Binder substitutions against a Bacillales transposase zinc-finger domain

An arginine on one of the target's strands stood out at this site, offering a charged tip, a long stem to lie against and a backbone open to hydrogen bonding. The target was the transposase IS204/IS1001/IS1096/IS1165 zinc-finger domain-containing protein from Bacillales, possibly just one domain of it, and the design was a 73-residue minibinder. All structures and binding outcomes here were computed, and none was measured.

Target: MNLSGIEELFTFDENVKVIHTLMESEKLFAVLKICSTHAQCPKCKRLSSSRHSRYARSVDDLPVSGHSVHLTILLQKWYCVNPECKTKIFTERLNWLSASSRKTDRLEKLIRKIGYSNNCLTAEKVCREMHIPISHDAILYRIKKEEPVQSKECPSRRTRGKDLEKNSTCPSPSERR

Starting binder: QEEIERIEKEYEAFEEALEGNPGPFNPSTRRVIRRFLRMVRRSPNPENKKKFMKLLKALMEMFREDAEEEEEQ

That arginine was target Arg54, approached by Met62, Phe63, Glu65 and Asp66 of binder helix 3. The same helix covered target His20, Leu22, Phe29, Val31 and Leu74, while helix 2 lay along target Ala56 to Ser58 and Thr72. Each substitution below was made in the binder, on the best design so far.

Step 1. Asn26 to Glu and Ser28 to Pro left predicted affinity about the same. Loop residue Glu26 formed a salt bridge with target Lys77, which Asn26 had only brushed. In helix 2, proline lacked the hydroxyl for Ser28's hydrogen bond to the target Ala56 backbone. The two effects may have cancelled, and the starting design stayed.

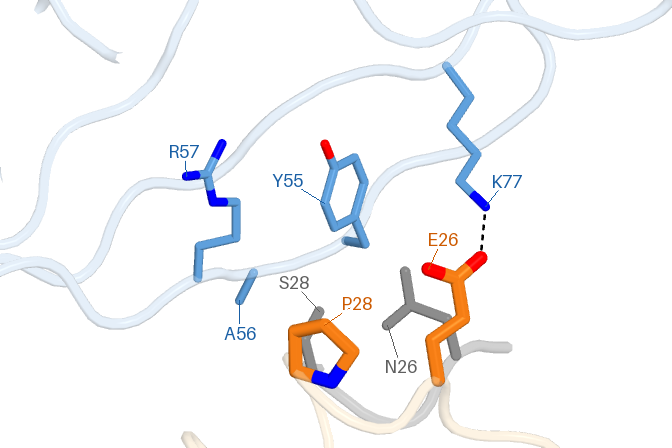
Ser28 to Pro and Asn26 to Glu near target Tyr55, Ala56, Arg57 and Lys77, with old side chains gray, new ones orange and target residues blue. Throughout, dashed lines are the polar contacts of just the one model drawn; some don't hold up in repeat predictions, and the text doesn't count them.

Step 2. Asn48 to Glu and Phe63 to Trp, both in helix 3, gave a large predicted loss and were dropped. Asn48 had rested on target Leu22 and Glu24 and hydrogen-bonded to the Met23 backbone; Phe63 had lain against target Arg54 and Tyr55. The variant could not be placed reliably. Charge repulsion from target Glu24 or crowding by the larger ring could have been responsible.

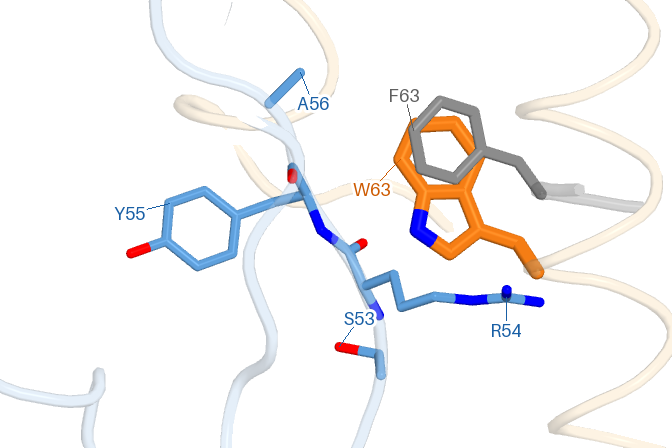
Phe63 to Trp, laid onto the earlier design's pose, beside target Ser53, Arg54, Tyr55 and Ala56.

Step 3. Lys54 to Arg and Leu55 to Ile, in helix 3, were predicted to strengthen binding, and both were carried forward. Binder position 54 made no lasting target contact before or after. Ile55 met target His20 and Val31 as leucine had, and binder Asn26 settled against target Tyr55. The branched side chain may have fitted better, but the contacts did little to explain the gain.

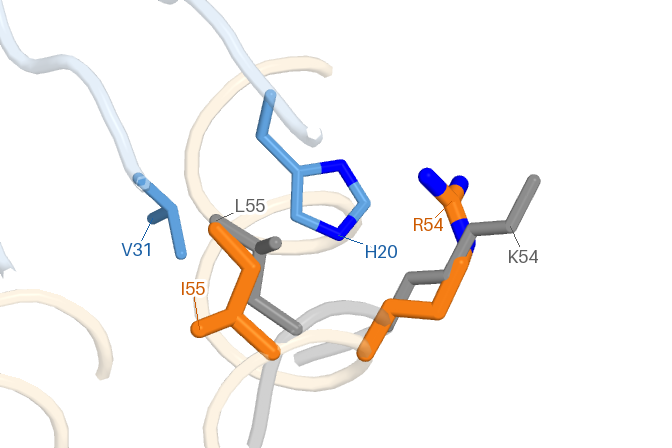
Leu55 to Ile and Lys54 to Arg, with target His20 and Val31.

Step 4. With Val32 to Ile and Asn48 to Asp, the binder was far less likely to bind, by the model, and neither was kept. Val32 in helix 2 had nestled against target Ala56, Arg57 and Ser58, and Asn48 had hydrogen-bonded to target Met23 and Glu24. No dependable pose emerged. Isoleucine may have been too bulky, while aspartate removed a hydrogen-bond donor and again put an acid beside target Glu24.

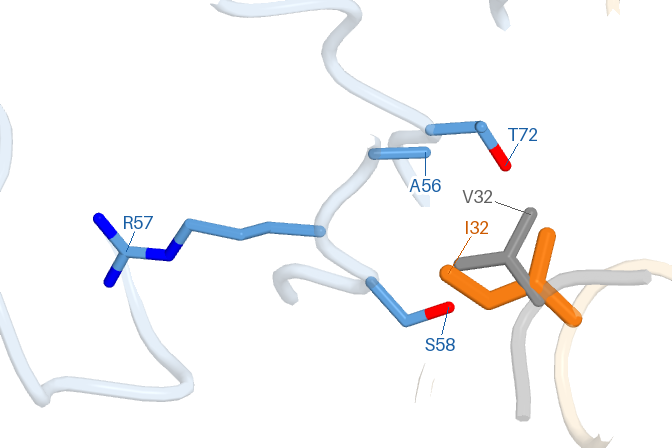
Val32 to Ile beside target Ala56, Arg57, Ser58 and Thr72.

Step 5. Phe36 to Met and Phe52 to Leu made no real difference to predicted binding and were not retained. Position 36 in helix 2 moved from target Thr72 to Phe29, while Leu52 in helix 3 still covered target Leu22 and Phe29. Binder Arg35 gained a salt bridge to target Asp60 and binder Asn45 a backbone hydrogen bond to Glu24, but the Asn48 bond to target Met23 and the Ile55 contact with target Val31 lapsed. Nonpolar character seemed to matter more here than aromatic rings.

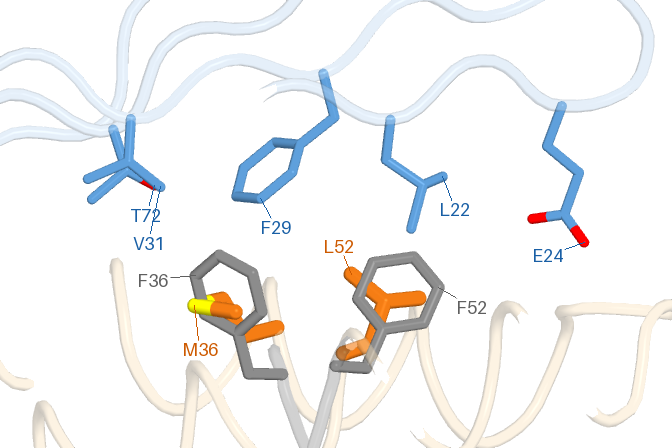
Phe52 to Leu and Phe36 to Met, with target Leu22, Glu24, Phe29, Val31 and Thr72.

Step 6. Predicted affinity was much lower after Val32 to Asn and Lys51 to Asn, so both were discarded. Without a credible pose, only the old contacts offered clues. A polar amide may have been a poor replacement for valine against target Ala56 to Ser58. In helix 3, asparagine also lacked the long stem that Lys51 had laid on target Leu22.

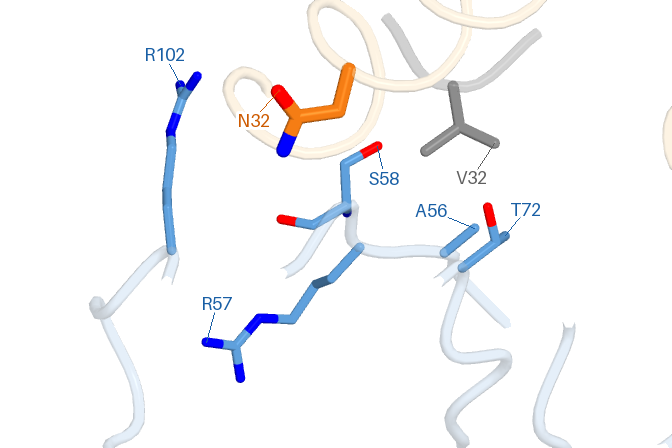
Val32 to Asn, laid onto the earlier design's pose, near target Ala56, Arg57, Ser58, Thr72 and Arg102.

Step 7. Ser43 to His and Phe63 to Gln were predicted to weaken binding sharply and were set aside. Loop residue Ser43 had hydrogen-bonded to target Glu24, and the variant's placement was too uncertain to show a replacement bond. Histidine may have been too large there, or glutamine too polar to cover target Arg54 and Tyr55.

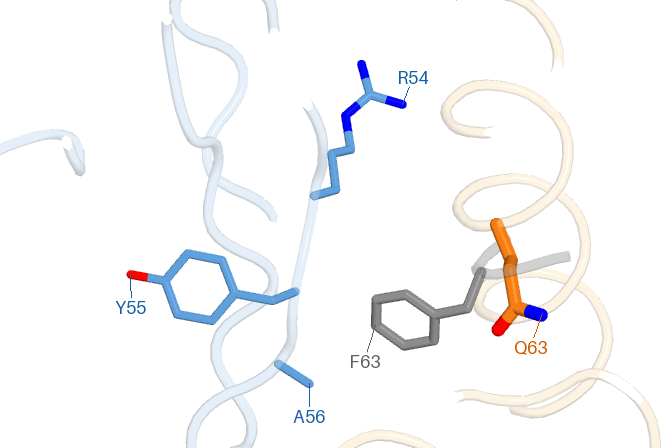
Phe63 to Gln beside target Arg54, Tyr55 and Ala56.

Step 8. Phe63 to Met and Glu65 to Gln held predicted affinity roughly level, leaving the step 3 design in place. Methionine kept the contacts with target Arg54 and Tyr55 and also reached Leu74, suggesting that a flexible nonpolar chain could stand in for the ring. Neutral Gln65 gave up the salt bridge to target Arg54, and binder Met62 lost its backbone hydrogen bond to that residue, without evident net cost.

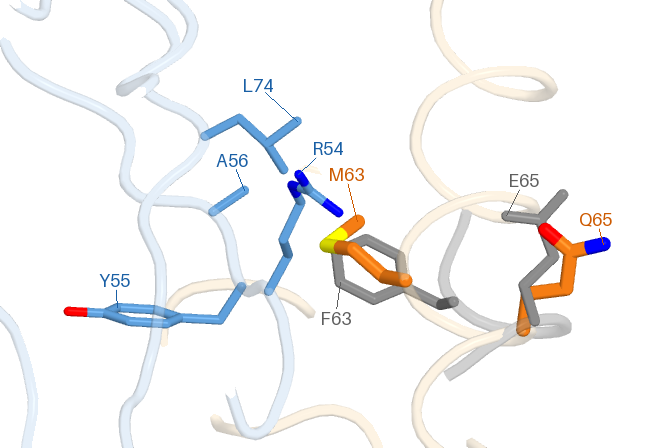
Phe63 to Met and Glu65 to Gln, with target Arg54, Tyr55, Ala56 and Leu74.

Step 9. A predicted loss followed Leu59 to Gln and Phe63 to Tyr, and neither was adopted. Gln59 in helix 3 still touched target Leu74, and Tyr63 still met target Arg54 and Tyr55. With the partners unchanged, the cost may have come from burying an amide or a hydroxyl where nonpolar side chains had been.

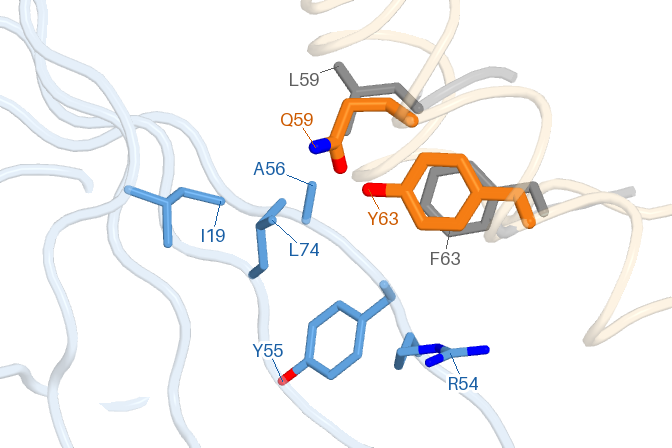
Phe63 to Tyr and Leu59 to Gln, with target Ile19, Arg54, Tyr55, Ala56 and Leu74.

Step 10. Ser28 to Asn and Ser43 to Ala made the design much less likely to bind, by the model, and were rejected. The serines' hydrogen bonds to the target Ala56 backbone and to Glu24 gave way to glancing contacts. Binder Thr29 also lost its backbone bond to target Ala56, and binder Asn26 and Ile55 slipped off target Tyr55 and Val31. Since step 1 had tolerated losing the Ser28 bond, the cause may have been Ala43 or this wider loosening.

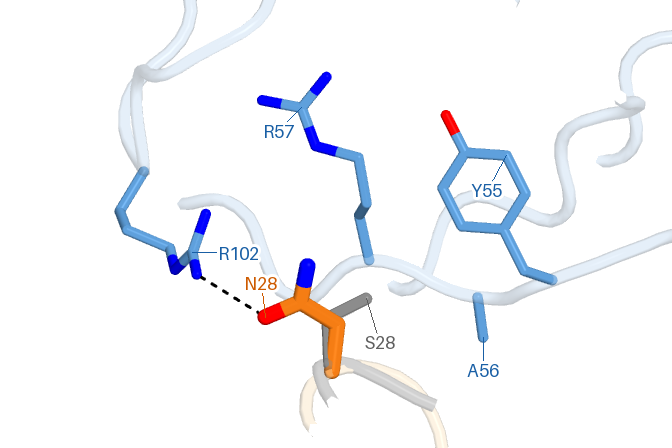
Ser28 to Asn near target Tyr55, Ala56, Arg57 and Arg102.

Step 11. Val32 to Thr and Asn45 to Ser brought a steep predicted loss and went no further. No trustworthy pose was found. Loop residue Asn45 had only grazed target Glu24, so suspicion fell on threonine, which kept valine's shape but swapped a methyl for a hydroxyl beside target Ala56 to Ser58. Every Val32 replacement had come with another substitution, however, so its role was not isolated.

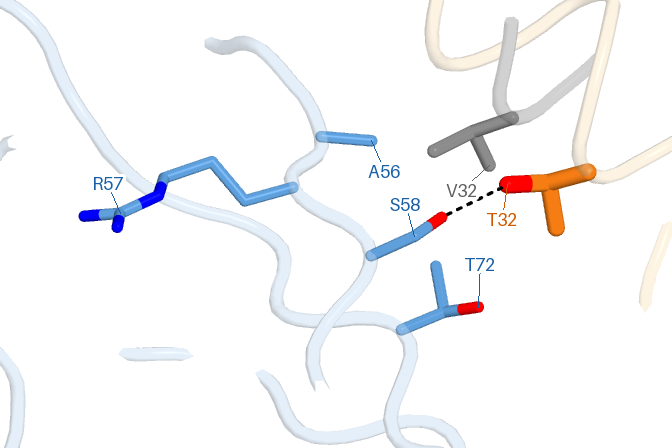
Val32 to Thr beside target Ala56, Arg57, Ser58 and Thr72.

Step 12. Predicted binding was essentially unchanged by Phe36 to Tyr and Glu70 to Asp, and the best design so far stood. Tyr36 kept the ring against target Thr72 and added a hydrogen bond to it. The shorter Asp70 in helix 3 lost glutamate's faint contact with target His52. The new bond may only have repaid the cost of taking a hydroxyl out of water.

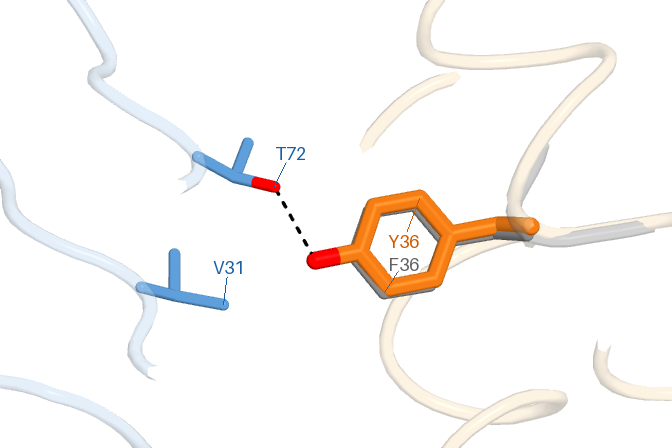
Phe36 to Tyr with target Val31 and Thr72.

Step 13. Arg31 to Glu and Glu65 to Trp produced no clear predicted gain or loss and were not carried forward. In helix 2, Glu31 turned a like-charge approach to target Arg102 into a salt bridge. Trp65 found no stable partner in place of the salt bridge to target Arg54, and binder Met62 and Asp66 lost hydrogen bonds to that arginine. These changes may have offset each other.

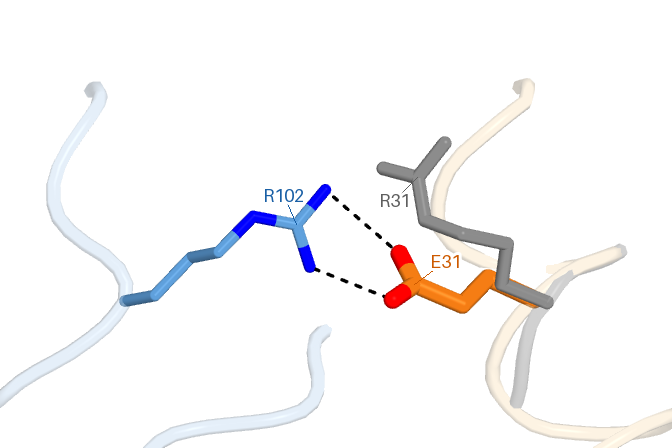
Arg31 to Glu beside target Arg102.

Step 14. Pro24 to Val and Glu70 to Gln raised predicted affinity, and this became the best design so far. Where glutamate had skimmed target His52, Gln70 lay against it and hydrogen-bonded to both its backbone and side chain, plausibly because an amide can donate as well as accept. Loop position 24 exchanged a light touch on target Lys77 for one on Arg54. Binder Gly23 gained a backbone hydrogen bond to target Lys77, while binder Asn26 left target Tyr55. Either substitution could have contributed.

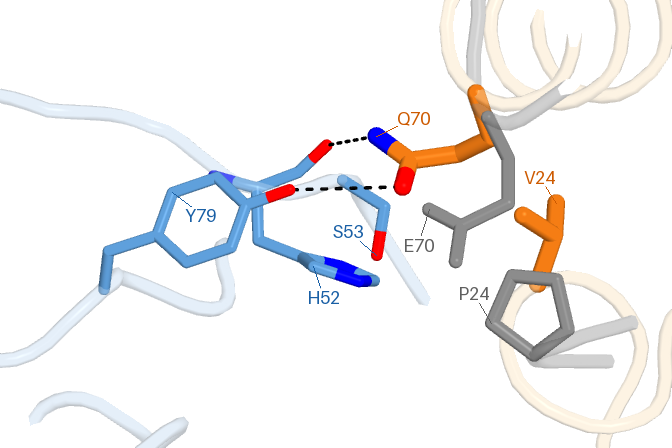
Glu70 to Gln and Pro24 to Val, with target His52, Ser53 and Tyr79.

Step 15. Thr29 to Asn and Met62 to Ile were predicted to weaken binding and were not kept. Asn29 in helix 2 retained the hydrogen bond to the target Ala56 backbone and added one to that of Arg54. Ile62 touched target Leu74 but, unlike methionine, no longer reached Arg54. Binder Gly23 and Ser28 also lost their bonds to target Lys77 and Ala56, and these losses apparently outweighed the new contacts.

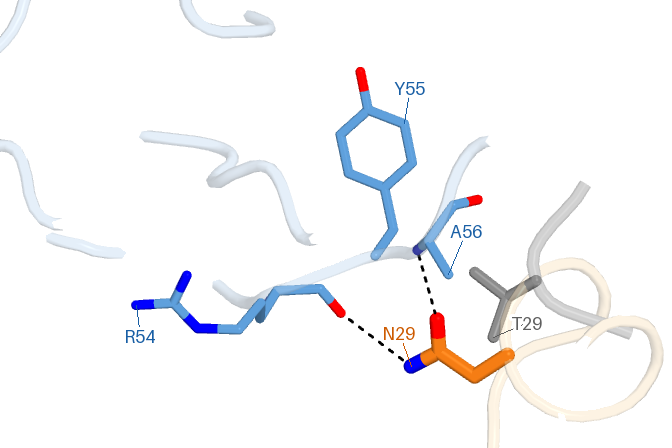
Thr29 to Asn beside target Arg54, Tyr55 and Ala56.

The best design overall came from step 14 and carried Pro24 to Val, Lys54 to Arg, Leu55 to Ile and Glu70 to Gln. Its interface was modelled with confidence, and its predicted affinity was far higher than the starting design's.

Final binder: QEEIERIEKEYEAFEEALEGNPGVFNPSTRRVIRRFLRMVRRSPNPENKKKFMRILKALMEMFREDAEEQEEQ

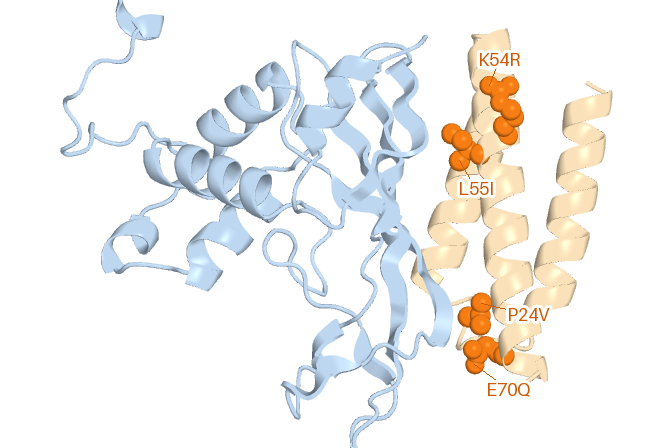
The whole final complex, with the target pale blue, the binder pale orange and side chains that differ from the start shown as orange spheres.

For this target, the predictions favored nonpolar cover across the strands: binder Val32 against target Ala56 to Ser58, Phe52 on Leu22 and Phe29, Ile55 on His20 and Val31, Leu59 on Leu74, and Met62 and Phe63 around Arg54. Methionine was tolerated at binder 36 and 63, tyrosine at 36 and leucine at 52.

Around that core they favored neutral hydrogen-bonding side chains: binder Ser28 and Thr29 at the target Ala56 backbone, Ser43 and Asn48 at target Glu24, and Gln70 at target His52. Binder Asp66 paired with target Arg51 and Arg54, whereas the acid at binder 65 appeared dispensable, and added salt bridges brought no net predicted gain. Although substitutions were only tested in pairs, the predictions argued against replacing binder Val32, putting an acid at 48, removing Ser43, adding polarity at 59 or 63, or introducing tryptophan at 63.